The target is a protein from Guyparkeria sp. SCN-R1, annotated as containing the C-terminal oligomerisation domain of the co-chaperone HscB. Its site is largely helical, with acidic side chains set among nonpolar ones. The binder is a nanobody, numbered sequentially along its chain rather than by an antibody scheme.

Target sequence, possibly one domain of the protein: MRDDVKEFKARIGMARAAQSGPPEDELRARIESDPTDCEAREALAAKLAIRNDIEGALEQNYQIMLRDRSYNEDAGRRGLIDLFEMLGDSHPLTRQYRRKMFGLLH

Starting nanobody: EVQLVESGGGLVQTGDSLRLSCAASGSTFLILEMAWFRQAPGKQRELVARVSIRGRIEYADFAKVRFTISRDTAKQTVYLQMSSLRPEDTAVYYCAVRLFQLGYWGQGTQVTVSS

Here is the predicted structure of the unmutated complex.
Amino acid sequence: MRDDVKEFKARIGMARAAQSGPPEDELRARIESDPTDCEAREALAAKLAIRNDIEGALEQNYQIMLRDRSYNEDAGRRGLIDLFEMLGDSHPLTRQYRRKMFGLLH
Amino acid sequence: EVQLVESGGGLVQTGDSLRLSCAASGSTFLILEMAWFRQAPGKQRELVARVSIRGRIEYADFAKVRFTISRDTAKQTVYLQMSSLRPEDTAVYYCAVRLFQLGYWGQGTQVTVSS
Repeated sequence: MRDDVKEFKARIGMARAAQSGPPEDELRARIESDPTDCEAREALAAKLAIRNDIEGALEQNYQIMLRDRSYNEDAGRRGLIDLFEMLGDSHPLTRQYRRKMFGLLH
Repeated sequence: EVQLVESGGGLVQTGDSLRLSCAASGSTFLILEMAWFRQAPGKQRELVARVSIRGRIEYADFAKVRFTISRDTAKQTVYLQMSSLRPEDTAVYYCAVRLFQLGYWGQGTQVTVSS
């Protein structure tokens, strides 16, 4: 049984940490040094989405799924789904990243 | 920061209708989802209904027939129309909103349905 209250509660603390974390340049340097640093990728994805770099945000969430599917309660997958909802089902980026996601799951 | 203000609760009779409203203010840019939850005394908080920025709606089973959620994105306001109210609908009703991985809850509004 999915716990909808838990979904809302779990996201509050994590999103605040991502928004108030290191500046974008520092996050990019961490990722360059360690491509599996999903904490840095999650924080970077949040910053990119806020400044309307949606393609960048999609890529970071995809990389989280690729490198650690279960990271932070499936944060990569949840982030992609949020961005798809924002863009709409027919948006080219939504279609592209759904194909990429499907490739990881099958 | 987002602030949520619920209104429309109160004491009503079995069979009555109520309309709850929740207005979001502050940094409301890109609210992706708005929802109503409820919590009866001694019970866990449970989803009533939710609506996405694209208008996708999901209802809990108990709400599907008698309750209607709607959202006015321009006003950043969500409504819950409750019909054919029963004593078991008595609860504090909470508004909740979600942005990119960030959620906010209202203080709640009491709905009491007497027999």

Every structure and every change in binding described here comes from calculation, not measurement. Each trial mutates the incumbent, the best design so far, and is compared with it.

## Trial 1: position 98

The first mutation puts isoleucine in place of Arg98 in the binder's CDR3. The arginine rests on the target's Phe8 and Arg11, close to the latter's like charge, and forms a salt bridge with Asp82. Predicted binding is weaker. No reliable pose emerges, but isoleucine cannot pair with Asp82, a likely cost.

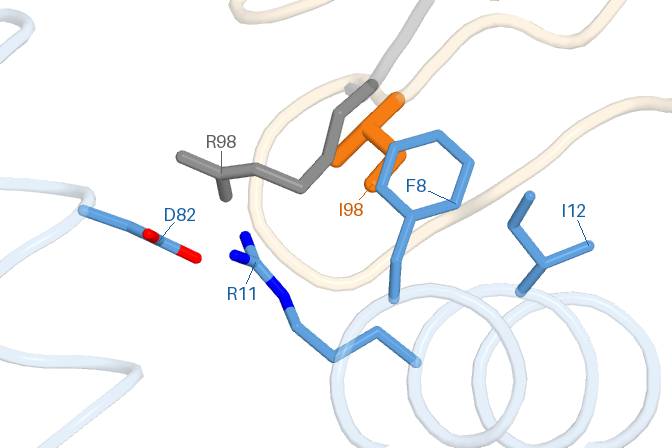
Isoleucine (orange) in place of Arg98 (gray), with target residues Phe8, Arg11, Ile12 and Asp82 in blue. Each close-up shows one of several predicted models, with close polar atoms joined by dashes; some don't hold up in repeat predictions, and the text doesn't count them.

## Trial 2: position 32

Methionine is tried in place of Leu32, a CDR1 residue lying against the target's Asp82 and Met86. Computed binding hardly moves, and the incumbent stays. The pose is uncertain, though one medium-sized nonpolar side chain may simply serve as well as another.

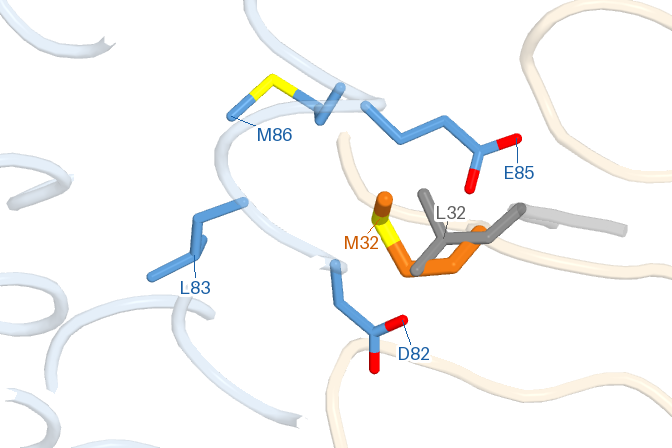
Methionine in place of Leu32, beside target Asp82, Leu83, Glu85 and Met86.

## Trial 3: position 100

Tryptophan goes in place of Phe100, whose ring projects from CDR3 onto the target's Ala49, Leu83 and Met86. The calculation disfavors it. Without a dependable pose, one can only suspect that the double ring suits this hollow poorly.

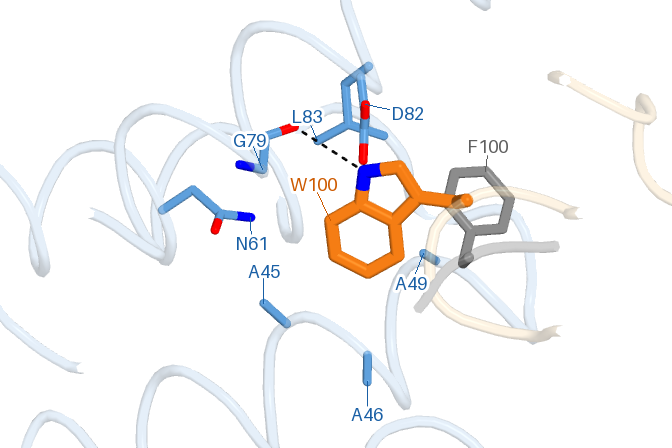
Tryptophan in place of Phe100, among target residues including Ala46, Ala49, Asn61 and Leu83.

## Trial 4: position 56

In CDR2, lysine stands in place of Arg56, the salt-bridge partner of the target's Glu85. The mutation is predicted to be harmless, but brings no gain and is not kept. Its contacts are unresolved; retaining the positive charge may be enough.

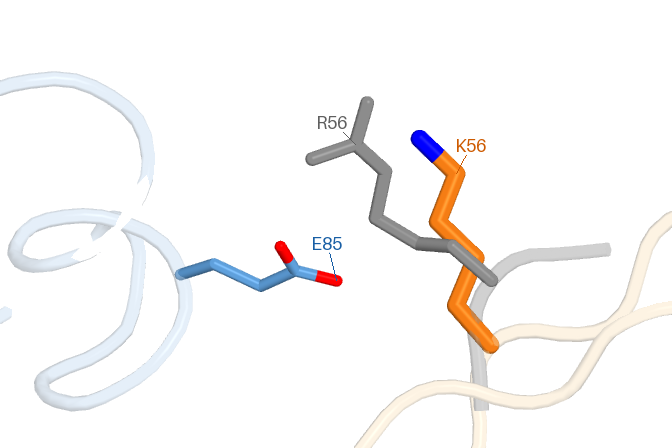
Lysine in place of Arg56, near target Glu85.

## Trial 5: position 33

This trial has glycine in place of Glu33, a CDR1 residue that only grazes the target's Phe8. Predicted binding is essentially unchanged, and the glutamate remains. No trustworthy pose is available, but the result suggests that this side chain contributes little on balance.

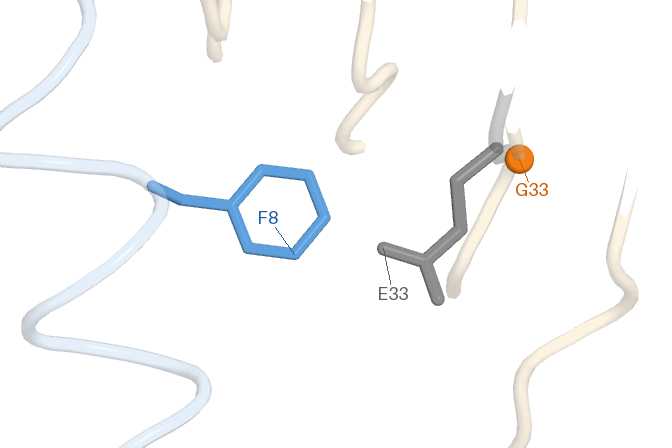
Glycine in place of Glu33, near target Phe8.

## Trial 6: position 103

Tryptophan is introduced in place of Gly103, where CDR3 just brushes the target's Ile12. Computed binding goes down. The model settles on no firm pose; the loop may need glycine's small size or its backbone freedom.

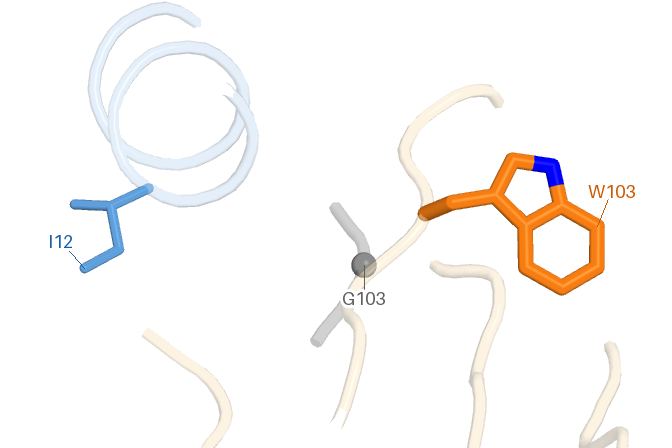
Tryptophan in place of Gly103, near target Ile12.

## Trial 7: position 30

Arginine comes in place of Leu30, which leans from CDR1 onto the target's Met86. The calculation is indifferent, so the starting design stands. Arginine keeps that contact and hydrogen-bonds to the target's Asn52, while binder Phe100 reaches Gly79. The new bond may do little more than replace bonds to water.

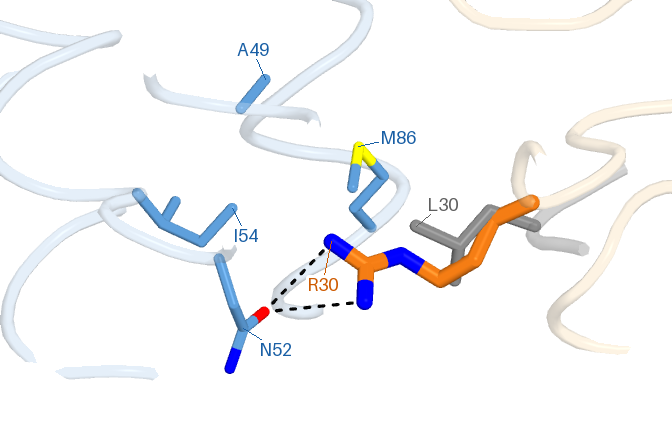
Arginine in place of Leu30, with target Ala49, Asn52, Ile54 and Met86.

## Trial 8: positions 58 and 100

Two mutations arrive together: lysine in place of Glu58, which has no lasting target contact from CDR2, and tyrosine in place of Phe100, which touches the target's Ala49, Leu83 and Met86. The pair is favored by the calculation, and this design becomes the incumbent.

Lys58 forms a salt bridge with the target's Asp4, despite lying near its Arg2. Tyr100 sits against Ala46, Ala49, Gly79, Asp82 and Leu83 and hydrogen-bonds to Asn61, while binder Arg98 loses its contact with the like-charged Arg11. Both new polar interactions are plausible sources of the gain, and neither mutation can be credited alone.

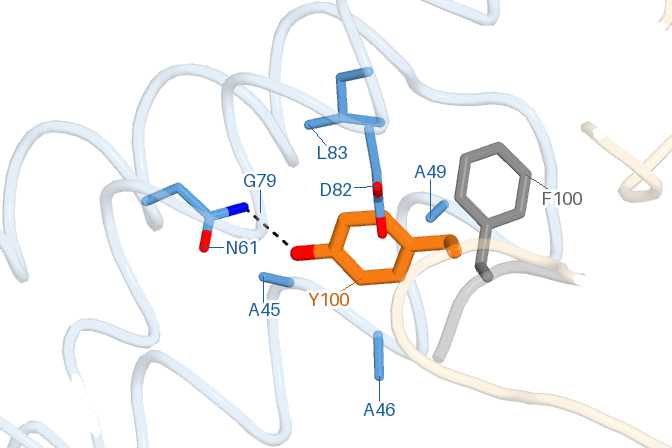
Tyrosine in place of Phe100, among target residues including Ala46, Ala49, Asn61, Gly79 and Leu83.

## Trial 9: positions 100 and 103

This variant has tryptophan in place of Tyr100 and serine in place of Gly103. The tyrosine occupies the hollow and bonds to the target's Asn61; the glycine skims target residues Phe8 to Arg11. Together the mutations are predicted to be harmful.

Serine touches Phe8 and hydrogen-bonds to its backbone, but tryptophan lacks the Asn61 bond, and binder Gln101 loses its hold on Gly79 and Asp82. Either mutation could be responsible, although tryptophan at 100 has already been disfavored on its own.

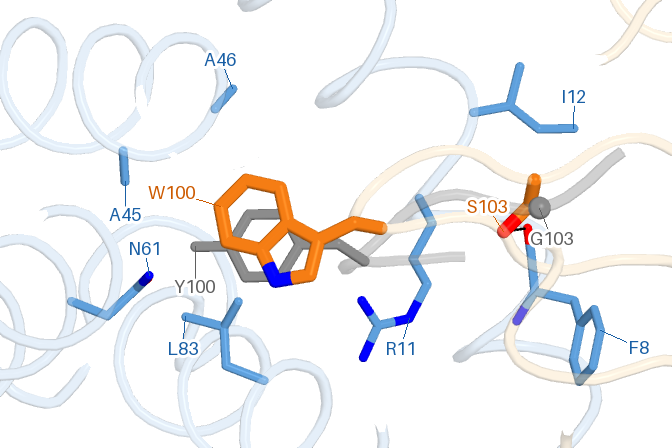
Tryptophan in place of Tyr100 and serine in place of Gly103, with target residues including Phe8, Arg11, Asn61 and Leu83.

## Trial 10: position 102

Asparagine is put in place of Leu102, a CDR3 residue resting on the target's Arg11 and Ala15. Predicted binding is stronger, and the mutation is carried forward. The amide hydrogen-bonds to the backbone of Arg11. In this design, that directed bond appears to be worth more than leucine's nonpolar contact.

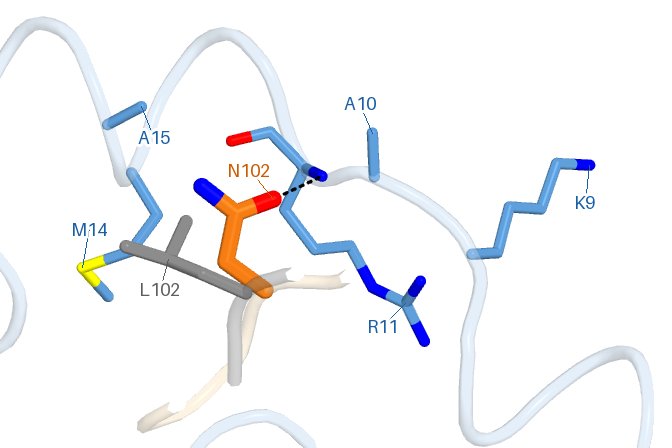
Asparagine in place of Leu102, beside target residues including Ala10, Arg11 and Ala15.

## Trial 11: positions 58 and 103

Glycine in place of Lys58 is combined with aspartate in place of Gly103. The lysine pairs with the target's Asp4, and the backbone of Gly103 hydrogen-bonds to those of the target's Lys9 and Ala10. Computed binding goes down sharply.

Gly58 makes no steady contact, Asp103 lies against Ile12 instead of making the backbone bonds, and the whole pose shifts. Binder Arg50 also loses Glu7 and Phe8. Giving up these polar anchors probably explains the fall, but the two mutations' shares cannot be separated.

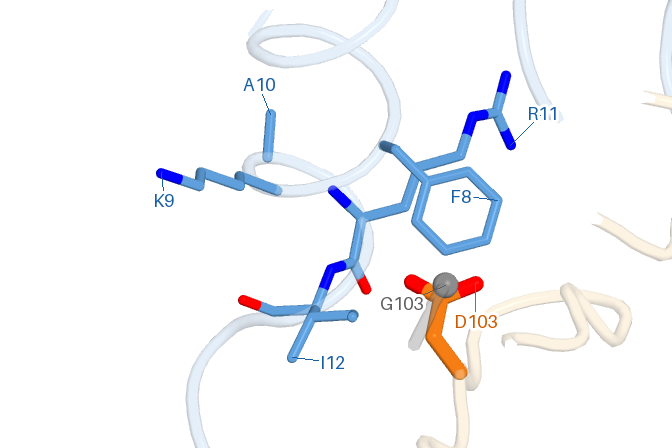
Aspartate in place of Gly103, with target residues Phe8 through Ile12.

## Trial 12: position 96

At the base of CDR3, phenylalanine goes in place of Ala96, whose methyl group meets the target's Phe8. The calculation strongly disfavors it. The new ring touches both Phe8 and Ile12, but binder Phe37 loses Asp4, Arg50 its salt bridge with Glu7, and Gln101 its packing against Arg78. Added bulk here seems to push neighboring contacts apart.

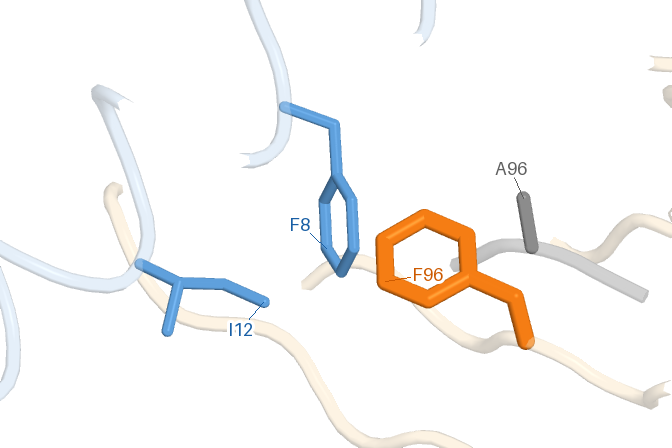
Phenylalanine in place of Ala96, with target Phe8 and Ile12.

## Trial 13: position 97

Next door, tyrosine is tried in place of Val97, which has only marginal contact with the target's Phe8. Predicted binding is weaker. Tyrosine gets no better purchase, while binder Gly103 loses its backbone bond to Ala10, and Trp105 both its Val5 contact and its bond to the Phe8 backbone. The ring probably disturbs the way CDR3 is held.

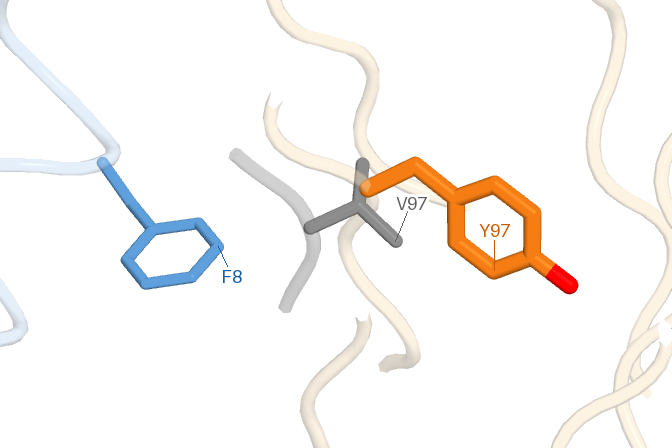
Tyrosine in place of Val97, near target Phe8.

## Trial 14: position 101

Tyrosine stands in place of Gln101, a CDR3 residue that touches the target's Met14, Arg78 and Gly79 and hydrogen-bonds through its backbone to Asp82. Computed binding holds level, and the incumbent is retained. The ring lies on Met14, Ala18 and Ile50, apparently trading one set of contacts for another of similar worth.

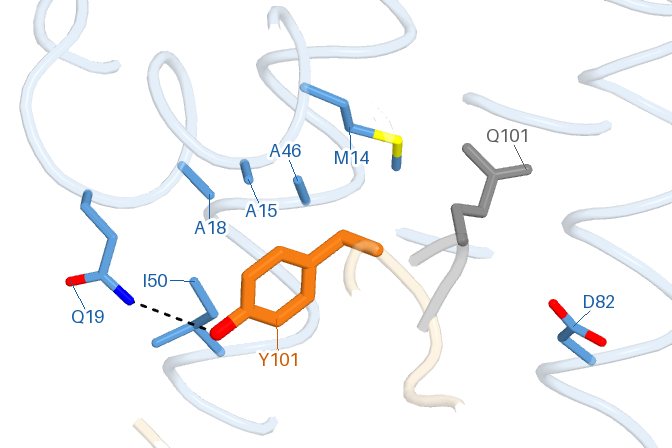
Tyrosine in place of Gln101, with target residues including Met14, Ala18, Ile50 and Asp82.

## Trial 15: position 33

Tyrosine is introduced in place of Glu33, which in the incumbent rests on the target's Phe8 and sits near the like charge of Glu7. The mutation is predicted to be helpful and passes into the incumbent.

Tyr33 lies against Phe8 with no charge to repel Glu7, though binder Gly103 loses its backbone bond to Ala10. Glycine also removed the charge, without benefit in the starting design, so the aromatic contact probably matters beyond any relief of repulsion.

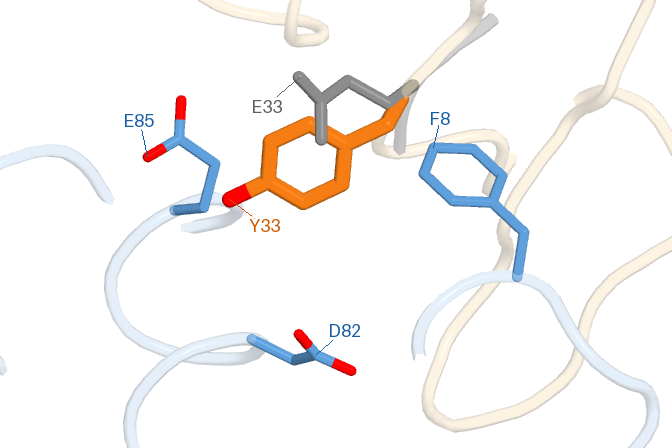
Tyrosine in place of Glu33, with target Phe8, Asp82 and Glu85.

## Trial 16: position 53

Arginine goes in place of Ile53, a CDR2 residue scarcely in contact with the target's Glu85. Predicted binding is much weaker. Arg53 lies against Glu85 and bonds to it through its backbone, but forms no salt bridge, and binder Arg56 loses the one it had. With Arg54 also adjacent, a further arginine may overcrowd the loop with charge and displace the established pairing.

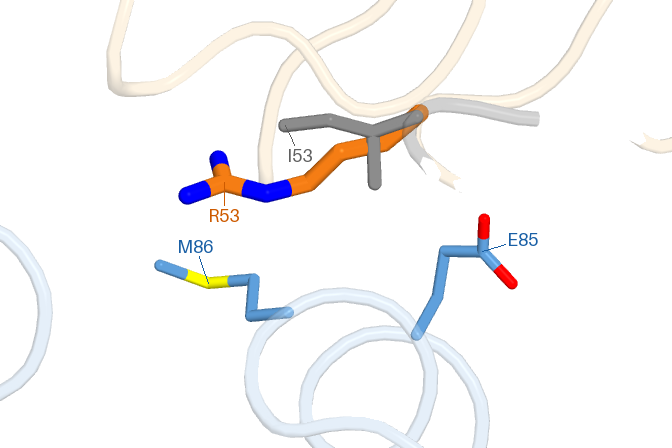
Arginine in place of Ile53, with target Glu85 and Met86.

## Trial 17: position 102

Leucine returns in place of Asn102, which hydrogen-bonds to the backbone of the target's Arg11. The calculation finds little difference, and asparagine stays. Leucine rests on Ala15 instead. The contacts do not explain why asparagine's earlier advantage is absent now that Tyr33 is present, so that preference deserves caution.

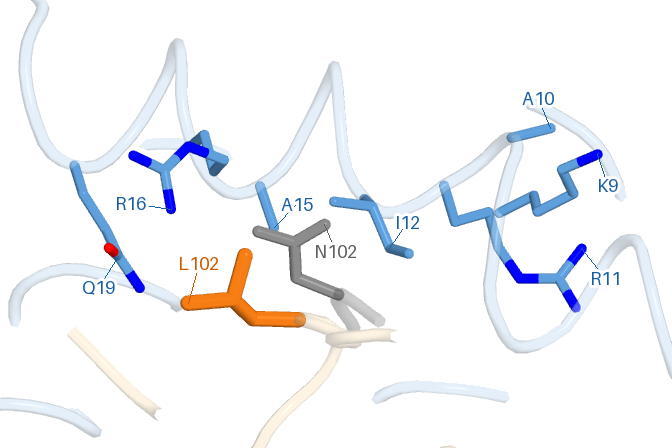
Leucine in place of Asn102, with target residues including Arg11, Ile12 and Ala15.

## The resulting design

The best design overall is the one from trial 15, carrying Tyr33, Lys58, Tyr100 and Asn102. Its predicted binding is much stronger than that of the starting nanobody, and its interface is modelled with moderate confidence.

Final nanobody: EVQLVESGGGLVQTGDSLRLSCAASGSTFLILYMAWFRQAPGKQRELVARVSIRGRIKYADFAKVRFTISRDTAKQTVYLQMSSLRPEDTAVYYCAVRLYQNGYWGQGTQVTVSS

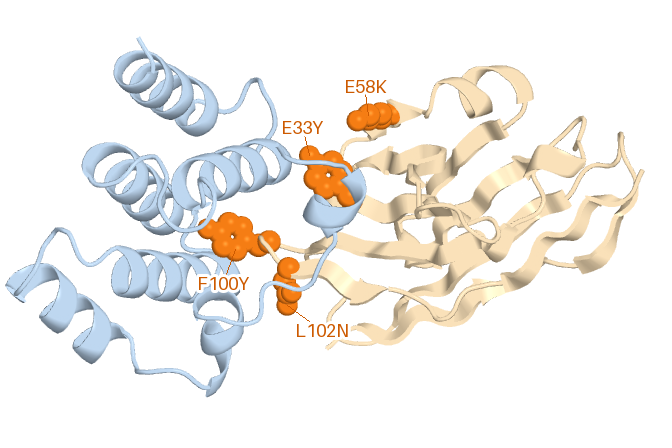
The final complex, with the target pale blue, the binder pale orange and the side chains that differ from the start as orange spheres.

## What the target wants

The predictions favor enclosing the target's Phe8 with binder Tyr33, Phe37 and Trp105, with a small side chain at 96. They favor positive partners for its acids: binder Arg98 for Asp82, Arg50 for Glu7, Lys58 for Asp4, and Arg56 for Glu85 and Asp89, although lysine does as well at 56 in the starting design. The hollow by the target's Ala49, Leu83 and Asn61 appears to suit tyrosine at 100, with the reservation that Tyr100 and Lys58 were favored only as a pair.

There is more latitude at binder positions 30, 32 and 101, and asparagine's edge over leucine at 102 depends on context. The calculations argue against tryptophan at 100, large rings at 96 and 97, isoleucine at 98 and another arginine at 53. Position 103 is best left as glycine, since every variant replacing it is disfavored, though only tryptophan was tried alone. On this surface, a new contact is expected to help only if the surrounding network largely survives it.